Designing a helical binder for an ArsR/SmtB family regulator

A surface rich in leucine, valine and aromatic rings, bordered by polar groups, poses a chemical problem: a binder must cover the nonpolar parts without crowding them or stranding a charge away from water. Here that surface belongs to a metalloregulator ArsR/SmtB family transcription factor from Hyphomicrobiales, and the binder is a 94-residue minibinder. All structures and outcomes are computed predictions, with no affinity measurements behind them.

Target sequence, possibly one domain of the protein: KRLLILCNLLEREMNVTELGERVGLGQSPLSQHLSKLRAWDFVKTRRDGQQIHYSIASDAVKQVLTTLYGIYCAE

Starting binder: SNLRKEAKQLAILLEIVIDDLKDLADTTDDPEKLAEYVSKFYDTVENLVKKLEEENEEENDEEDDRLIEELFYKLDMLEEIIEKLRKRIKEENN

Predicted starting complex, target first:
């Protein structure tokens, strides 16, 4: 699930609602995964009014995920 | 200044990916395609680890040395996965 979240964020910044729809997770389990990813500094947050947007925070993570795209990120 | 942070992030990501790749190496319907992707992944990771090792050579920090050693160990694990896939490819072509 965490790899799929990161794959979607490779495309662009997304909020929790959009990520939940993309990865098929409810808001509570998604928030738990995002909390762990944020603690590892894999993702960062930007506040836009009352919504929080997530994006990839690490260039190293981004480079590695790009090579895995065909395995995990396609479809 | 970012060496330790990047090494830790890479180690965490590799741990997650390697666990998944071990299972996928046994179950994939297309071991040739998976071997191609894992080989590209290996090359990318190896380049990053060598860059981190080069930057670390000017330091005598035991913690950074341990992280670099952990990363090389994970590269060995990826190589084992690639070899497993290559063996499957040969067995399935017979």
């Amino acid at each position: 699930k965490r790899l799929l979240i990161l794959c979607n964020l490779l495309e662009r910044e997304m909020n929790v609602t959009e990520l939940g729809e993309r990865v098929g997770l409810g808001q509570s389990p998604l928030s738990q995964h995002l909390s762990k990813l944020r603690a590892w500094d894999f993702v960062k947050t930007r506040r836009d009014g009352q919504q929080i947007h997530y994006s990839i925070a690490s260039d190293a993570v981004k480079q590695v995920l790009t090579t895995l795209y065909g395995i995990y990120c396609a479809e | 200044s970012n060496l330790r942070k990047e090494a830790k992030q890479l180690a965490i990501l590799l741990e997650i990916v390697i666990d998944d790749l071990k299972d996928l190496a046994d179950t994939t319907d297309d071991p040739e395609k998976l071997a191609e992707y894992v080989s590209k992944f290996y090359d990318t990771v190896e380049n990053l680890v060598k860059k981190l090792e080069e930057e670390n050579e000017e330091e005598n920090d035991e913690e950074d040395d341990r992280l670099i050693e952990e990363l090389f160990y994970k590269l060995d694990m990826l190589e084992e996965i690639i070899e497993k896939l290559r063996k499957r490819i040969k067995e399935e072509n017979n």

Binder helix 1 runs from the target's W40, D41 and F42 across L3, V64 and L68 to Y72, while helix 2 lies along target residues V64 to I71. Each mutant carries a binder replacement and is compared with the reference, the best design so far.

What does F41P do in helix 2, where the phenylalanine rests on target V64 and L68? It is predicted to be neutral, so the starting design remains the reference. Proline keeps L68 but loses V64, while binder E6 and L10 reach target A60. Those gains may offset the lost packing and proline's usual strain on a helix.

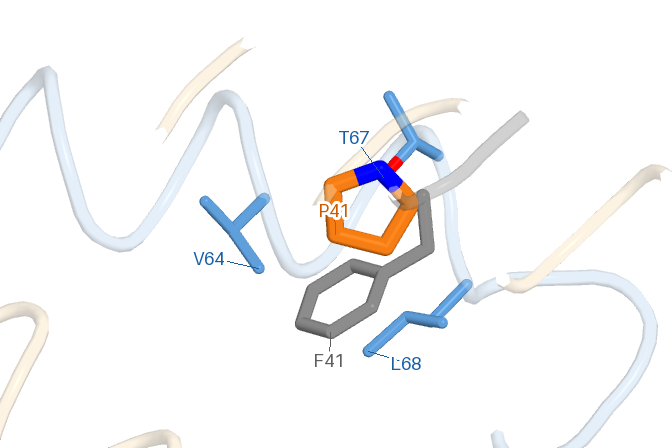
F41P near target V64, T67 and L68, with the old side chain gray, the new one orange and target residues blue. Here and below, any dashes link polar atoms that lie close in one sampled model; the description keeps to bonds found in a majority of the models.

How does V17W fare in helix 1, where valine touches target L3 and L68? The modelled interface deteriorates. Tryptophan additionally reaches target V64, L65 and Y72, but binder L13 loses V61 and binder T44 loses T67. The bulky ring probably displaces its neighbors from the target.

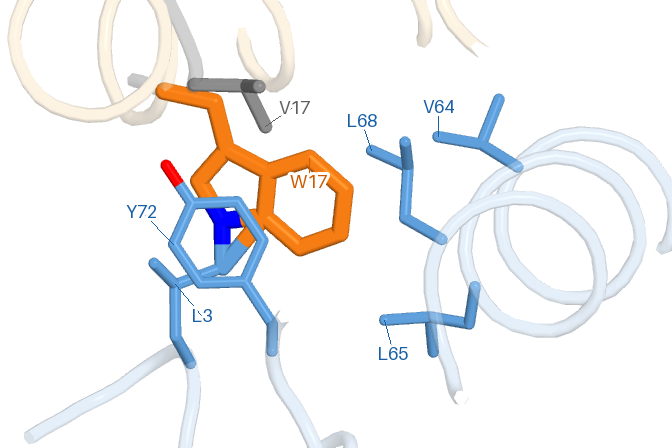
V17W among target L3, V64, L65, L68 and Y72.

What follows from K5N, at a helix 1 lysine that forms a salt bridge with target D41? The modelled interface holds steady. Asparagine only grazes D41, and binder L13 loses target V61. The ion pair seems to contribute little, perhaps because water competes for it.

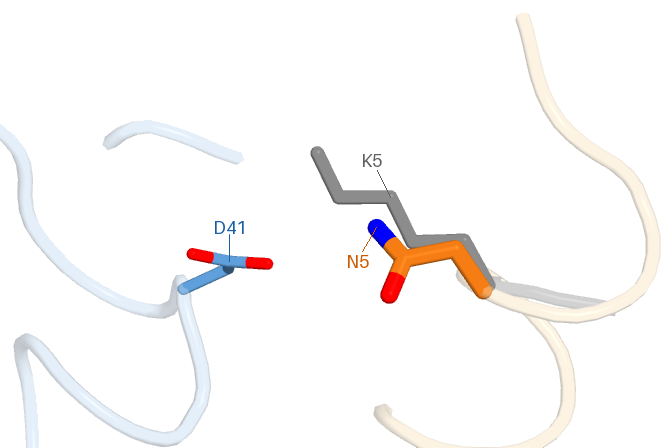
K5N beside target D41.

And K40Q, at a helix 2 lysine that only skims target T67? This replacement is predicted to be neutral. Glutamine is just as peripheral, although binder L21 now meets target I71. The position probably lies too far out to matter much.

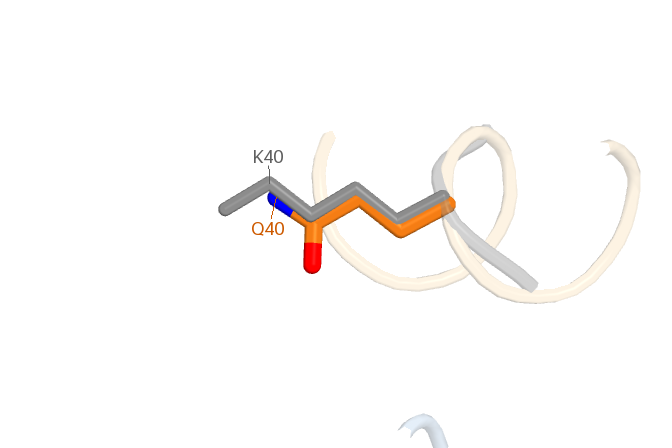
K40Q, with no target residue near enough to draw.

What happens with L13I, where the helix 1 leucine sits against target F42, V61 and V64? The modelled interface improves, and this mutant becomes the reference. Isoleucine keeps the same partners, while binder L10 gains target A60, and binder F41 and T44 engage target T67, the threonine through a hydrogen bond. Branching nearer the backbone may let both helices seat more snugly.

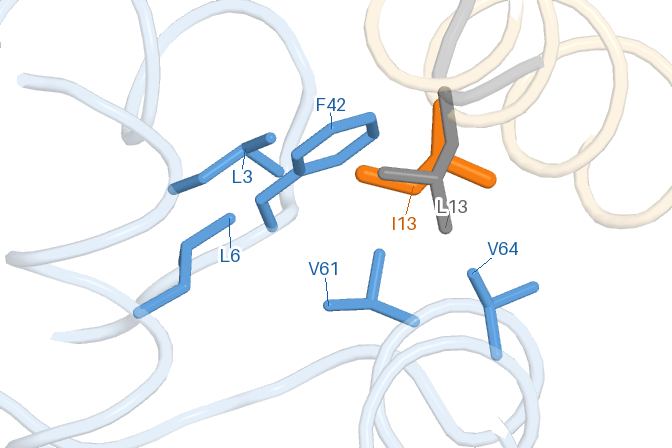
L13I among target L3, L6, F42, V61 and V64.

What is the effect of T44R, at the helix 2 threonine that hydrogen-bonds to target T67? It is predicted to be strongly deleterious. Arginine loses that bond and merely brushes target Q63, while binder K5 and Q9 lose contacts with target D41, and binder L10 leaves A60. In this background, the long side chain may shift the whole binder.

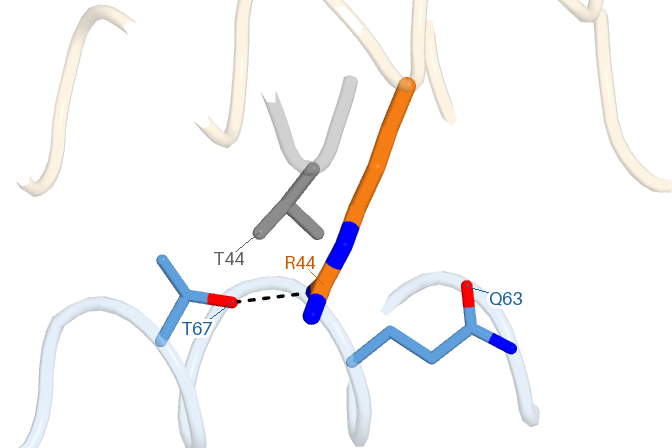
T44R near target Q63 and T67.

How does the model respond to L24K, where the helix 1 leucine leans on target Y72? The replacement is predicted to be beneficial and joins L13I in the reference. Lysine touches both I71 and Y72 of the target. Its methylene chain can plausibly cover these residues while its charged tip stays in water.

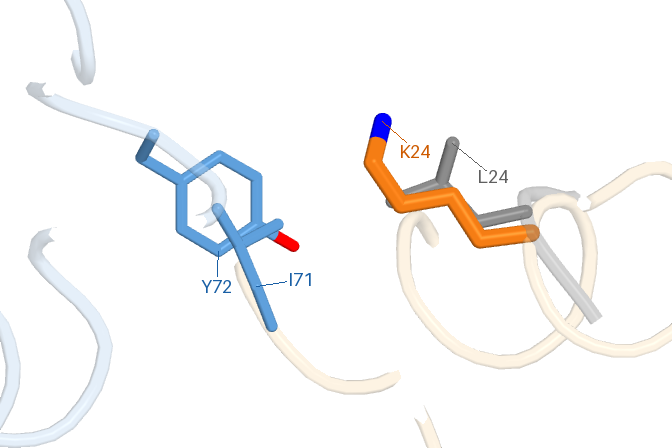
L24K beside target I71 and Y72.

What about L21K, at a helix 1 leucine in only faint contact with target I71 and Y72? The modelled interface deteriorates sharply, and the mutant cannot be placed on the target with confidence. Such light contacts do not explain this. The leucine may support the binder's own core, where a charge would be costly.

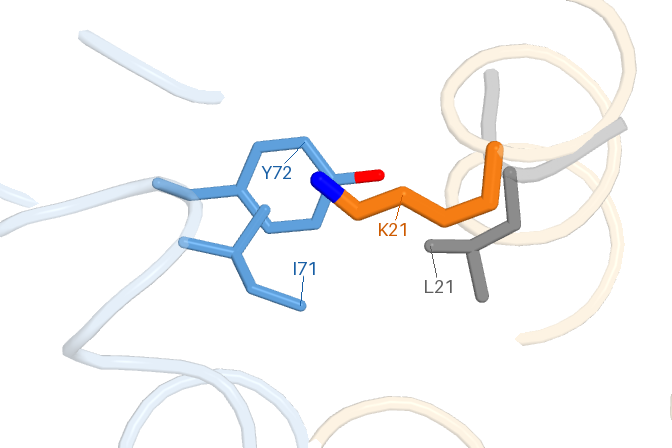
L21K, overlaid on the reference pose, near target I71 and Y72.

What comes of D20N, where the helix 1 aspartate lies against target Y72 and hydrogen-bonds to it? The prediction is strongly deleterious. Yet asparagine keeps both interactions, and new hydrogen bonds link binder Q9 to the target W40 backbone and the binder V17 backbone to Y72. The contacts offer no explanation, though a carboxylate may accept the tyrosine's hydrogen bond better than an amide.

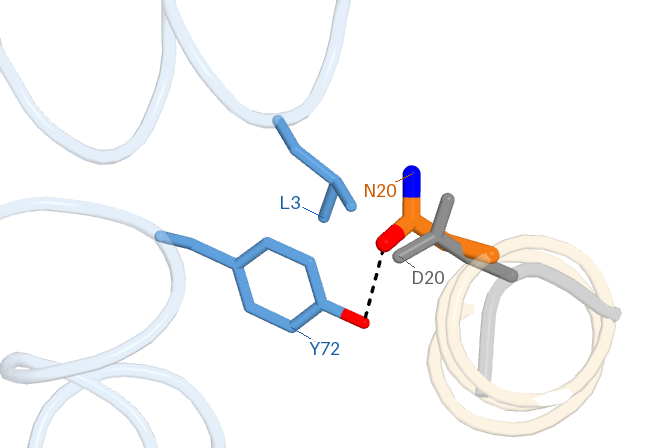
D20N near target L3 and Y72.

How does K24R compare, given that the lysine lies on target I71 and Y72? The modelled interface is essentially unchanged, and lysine stays. Arginine touches the same residues, suggesting that either long side chain with a positive tip suits this edge.

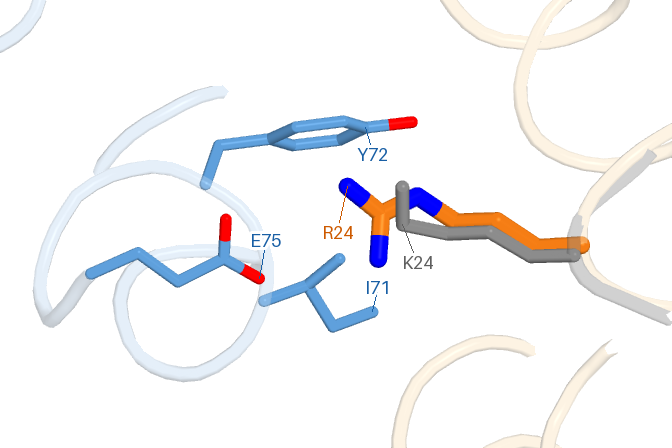
K24R near target I71, Y72 and E75.

What does K5H do at the lysine paired with target D41? It is predicted to be neutral. Histidine still touches D41 but forms no salt bridge, which supports the inference from K5N that the ion pair is dispensable.

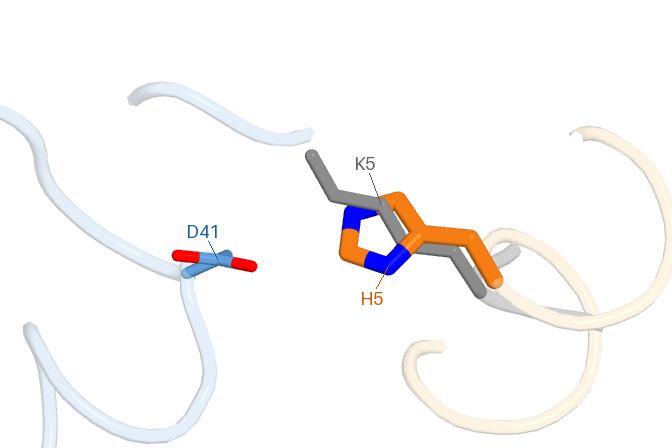
K5H beside target D41.

How does I13Y fare, where isoleucine contacts target F42 and V64? The modelled interface deteriorates severely. Tyrosine extends to target L3 and L65, but the contacts that arrived with isoleucine disappear: binder L10 with target A60, and binder F41 and T44 with target T67. The ring is probably too large to let the helices settle as before.

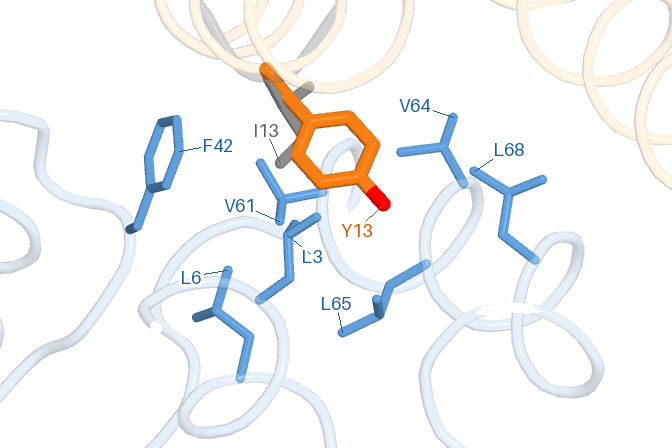
I13Y among target L3, F42, V61, V64 and L65.

What results from F41H, where the helix 2 phenylalanine covers target V64, T67 and L68? The replacement is predicted to be deleterious. Histidine keeps V64 and L68 and hydrogen-bonds to T67, while binder T44 loses its own bond to that residue. One bond simply replaces another, and burying a polar ring on nonpolar side chains probably carries a cost.

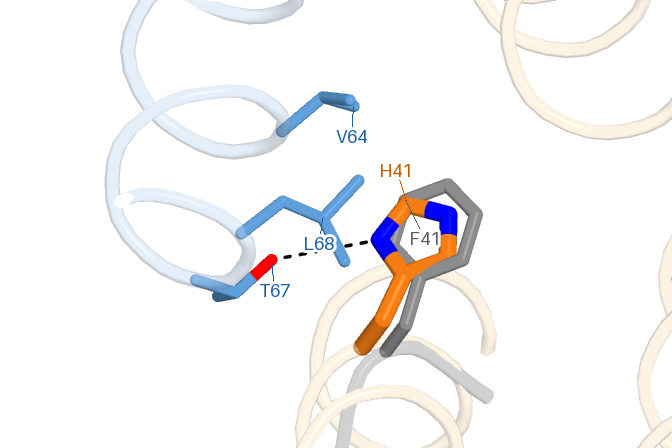
F41H against target V64, T67 and L68.

And I13Q, at the isoleucine resting on target F42 and V64? The modelled interface deteriorates drastically, with no reliable binding arrangement emerging. An amide would likely give up its water here without finding hydrogen-bond partners, so polarity appears to matter as well as size.

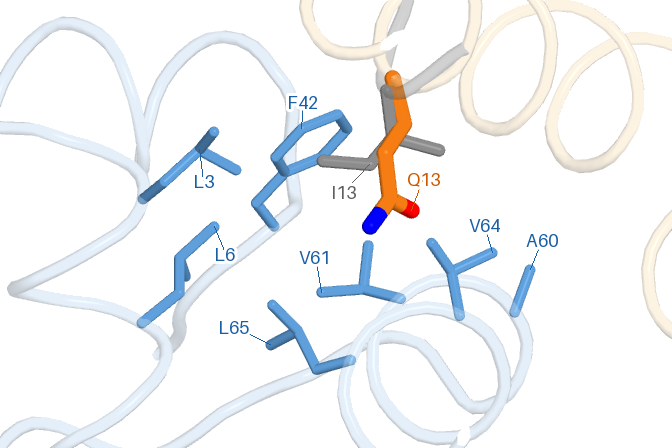
I13Q overlooking target F42, V61, V64 and neighboring residues.

What happens with F41L, at the phenylalanine spanning target V64, T67 and L68? The modelled interface improves, and the reference now carries L13I+L24K+F41L. Leucine gives up T67 but holds V64 and L68, while binder V17 gains target L3 and V64, and binder Q9 settles against target S58. Leucine may make room for helix 1 while avoiding histidine's polarity and retaining the reach that proline lacks.

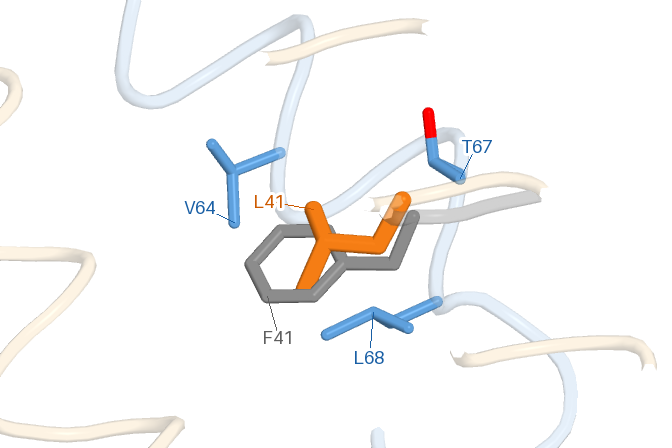
F41L against target V64, T67 and L68.

What does T44R do in this reference, where threonine touches target Q63 and hydrogen-bonds to T67? This time it is predicted to be neutral, and threonine is retained. Arginine only skims Q63 and T67, but no contacts are lost elsewhere. With L24K and F41L present, the interface may depend less on this hydrogen bond, though neither replacement can be credited alone.

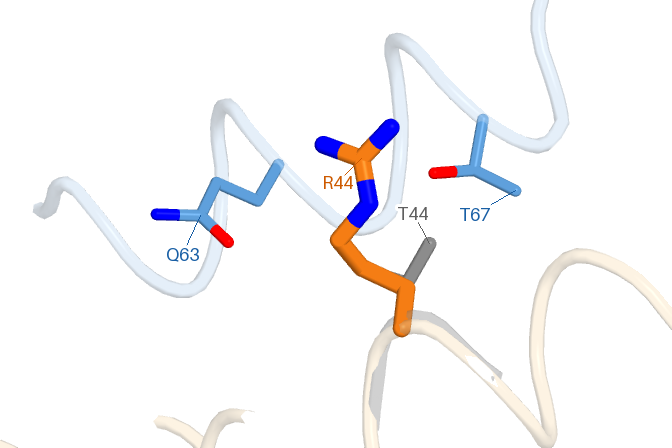
T44R in the L13I+L24K+F41L background, near target Q63 and T67.

How does K40H fare at the lysine on the fringe of target T67? The modelled interface neither improves nor deteriorates. Histidine makes equally slight contact, consistent with the tolerance seen for glutamine.

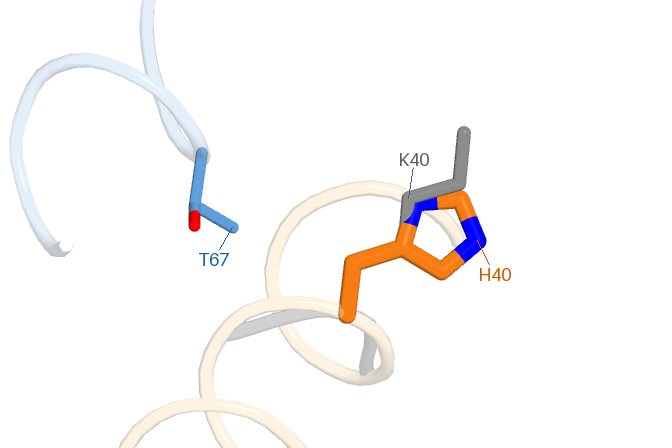
K40H near target T67.

What follows from D20E, at the aspartate that touches and hydrogen-bonds to target Y72? It is predicted to be deleterious. Glutamate touches target L3 and Y72 but loses the hydrogen bond. Despite some gains elsewhere, binder V17 leaves Y72, binder L34 leaves target I71, and binder Q9 no longer lies against S58. Taken with D20N, this suggests that both aspartate's charge and its short reach matter.

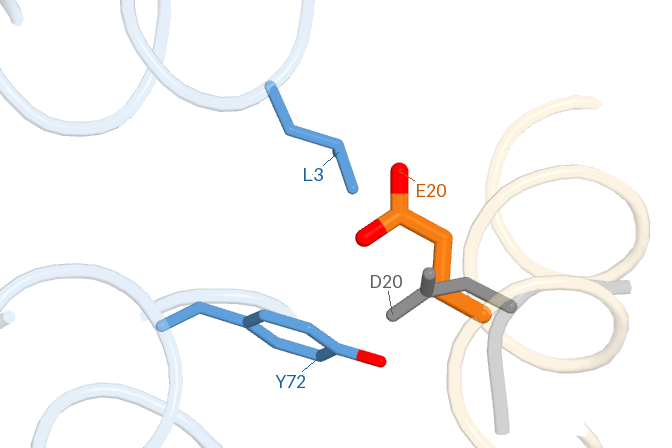
D20E near target L3 and Y72.

What is the effect of K74V, at a helix 3 lysine with no persistent target contact? The modelled interface deteriorates greatly. Valine also stays off the target, but contacts shift along helix 1: binder I13 loses target V61 and binder V17 loses V64, while binder L14 gains V64. The cause is unclear, although valine's low helix propensity might disturb the bundle.

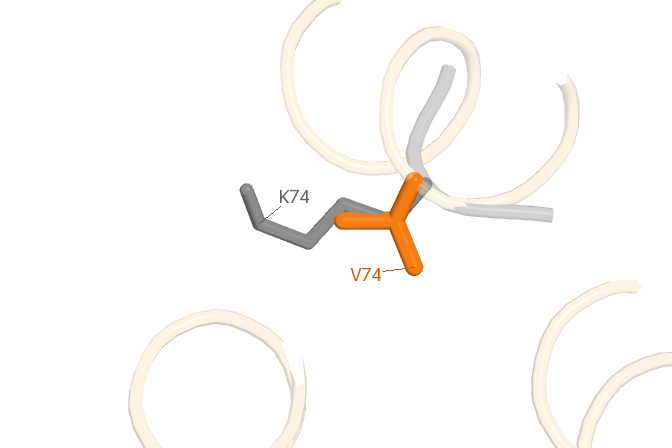
K74V, with no target residue within drawing range.

The best design overall is L13I+L24K+F41L, whose modelled interface is confident and greatly improved over the start.

Its sequence: SNLRKEAKQLAIILEIVIDDLKDKADTTDDPEKLAEYVSKLYDTVENLVKKLEEENEEENDEEDDRLIEELFYKLDMLEEIIEKLRKRIKEENN

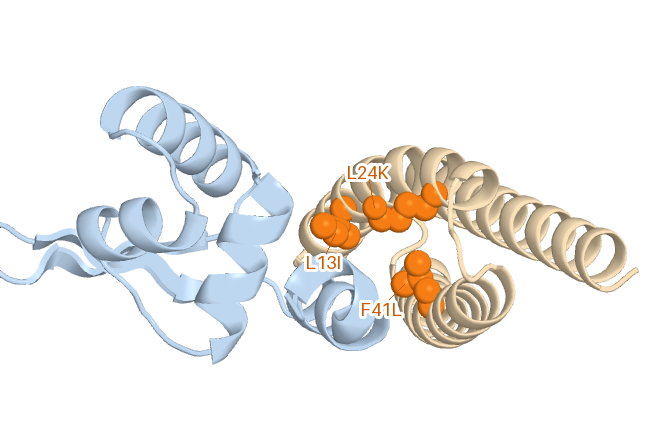
The final complex, with the target pale blue, the binder pale orange and side chains that differ from the start as orange spheres.

For this target, the predictions favor moderately sized aliphatic side chains at the center: binder I13 on target F42, V61 and V64, binder V17 on L3, V64, L68 and Y72, and binder L41 on V64 and L68. Binder I12 and I16 cover target W40, binder Q9 hydrogen-bonds to target S58 and the D41 backbone, and binder L34 and Y37 lie on target I71, although none of these is varied here.

Around target I71 and Y72, the predictions favor aspartate at binder position 20 and lysine or arginine at 24. Threonine at binder position 44 supplies a hydrogen bond to target T67 whose importance seems to depend on the background, while binder positions 5 and 40 accept the polar alternatives tried.

The predictions disfavor large rings at binder positions 13 and 17, polar side chains at 13 and 41, and even conservative replacements of D20. They also favor keeping binder L21 and K74, despite little or no direct contact. Touching more of the target is no guarantee of a better modelled interface, since a replacement can also alter how the rest of the binder sits.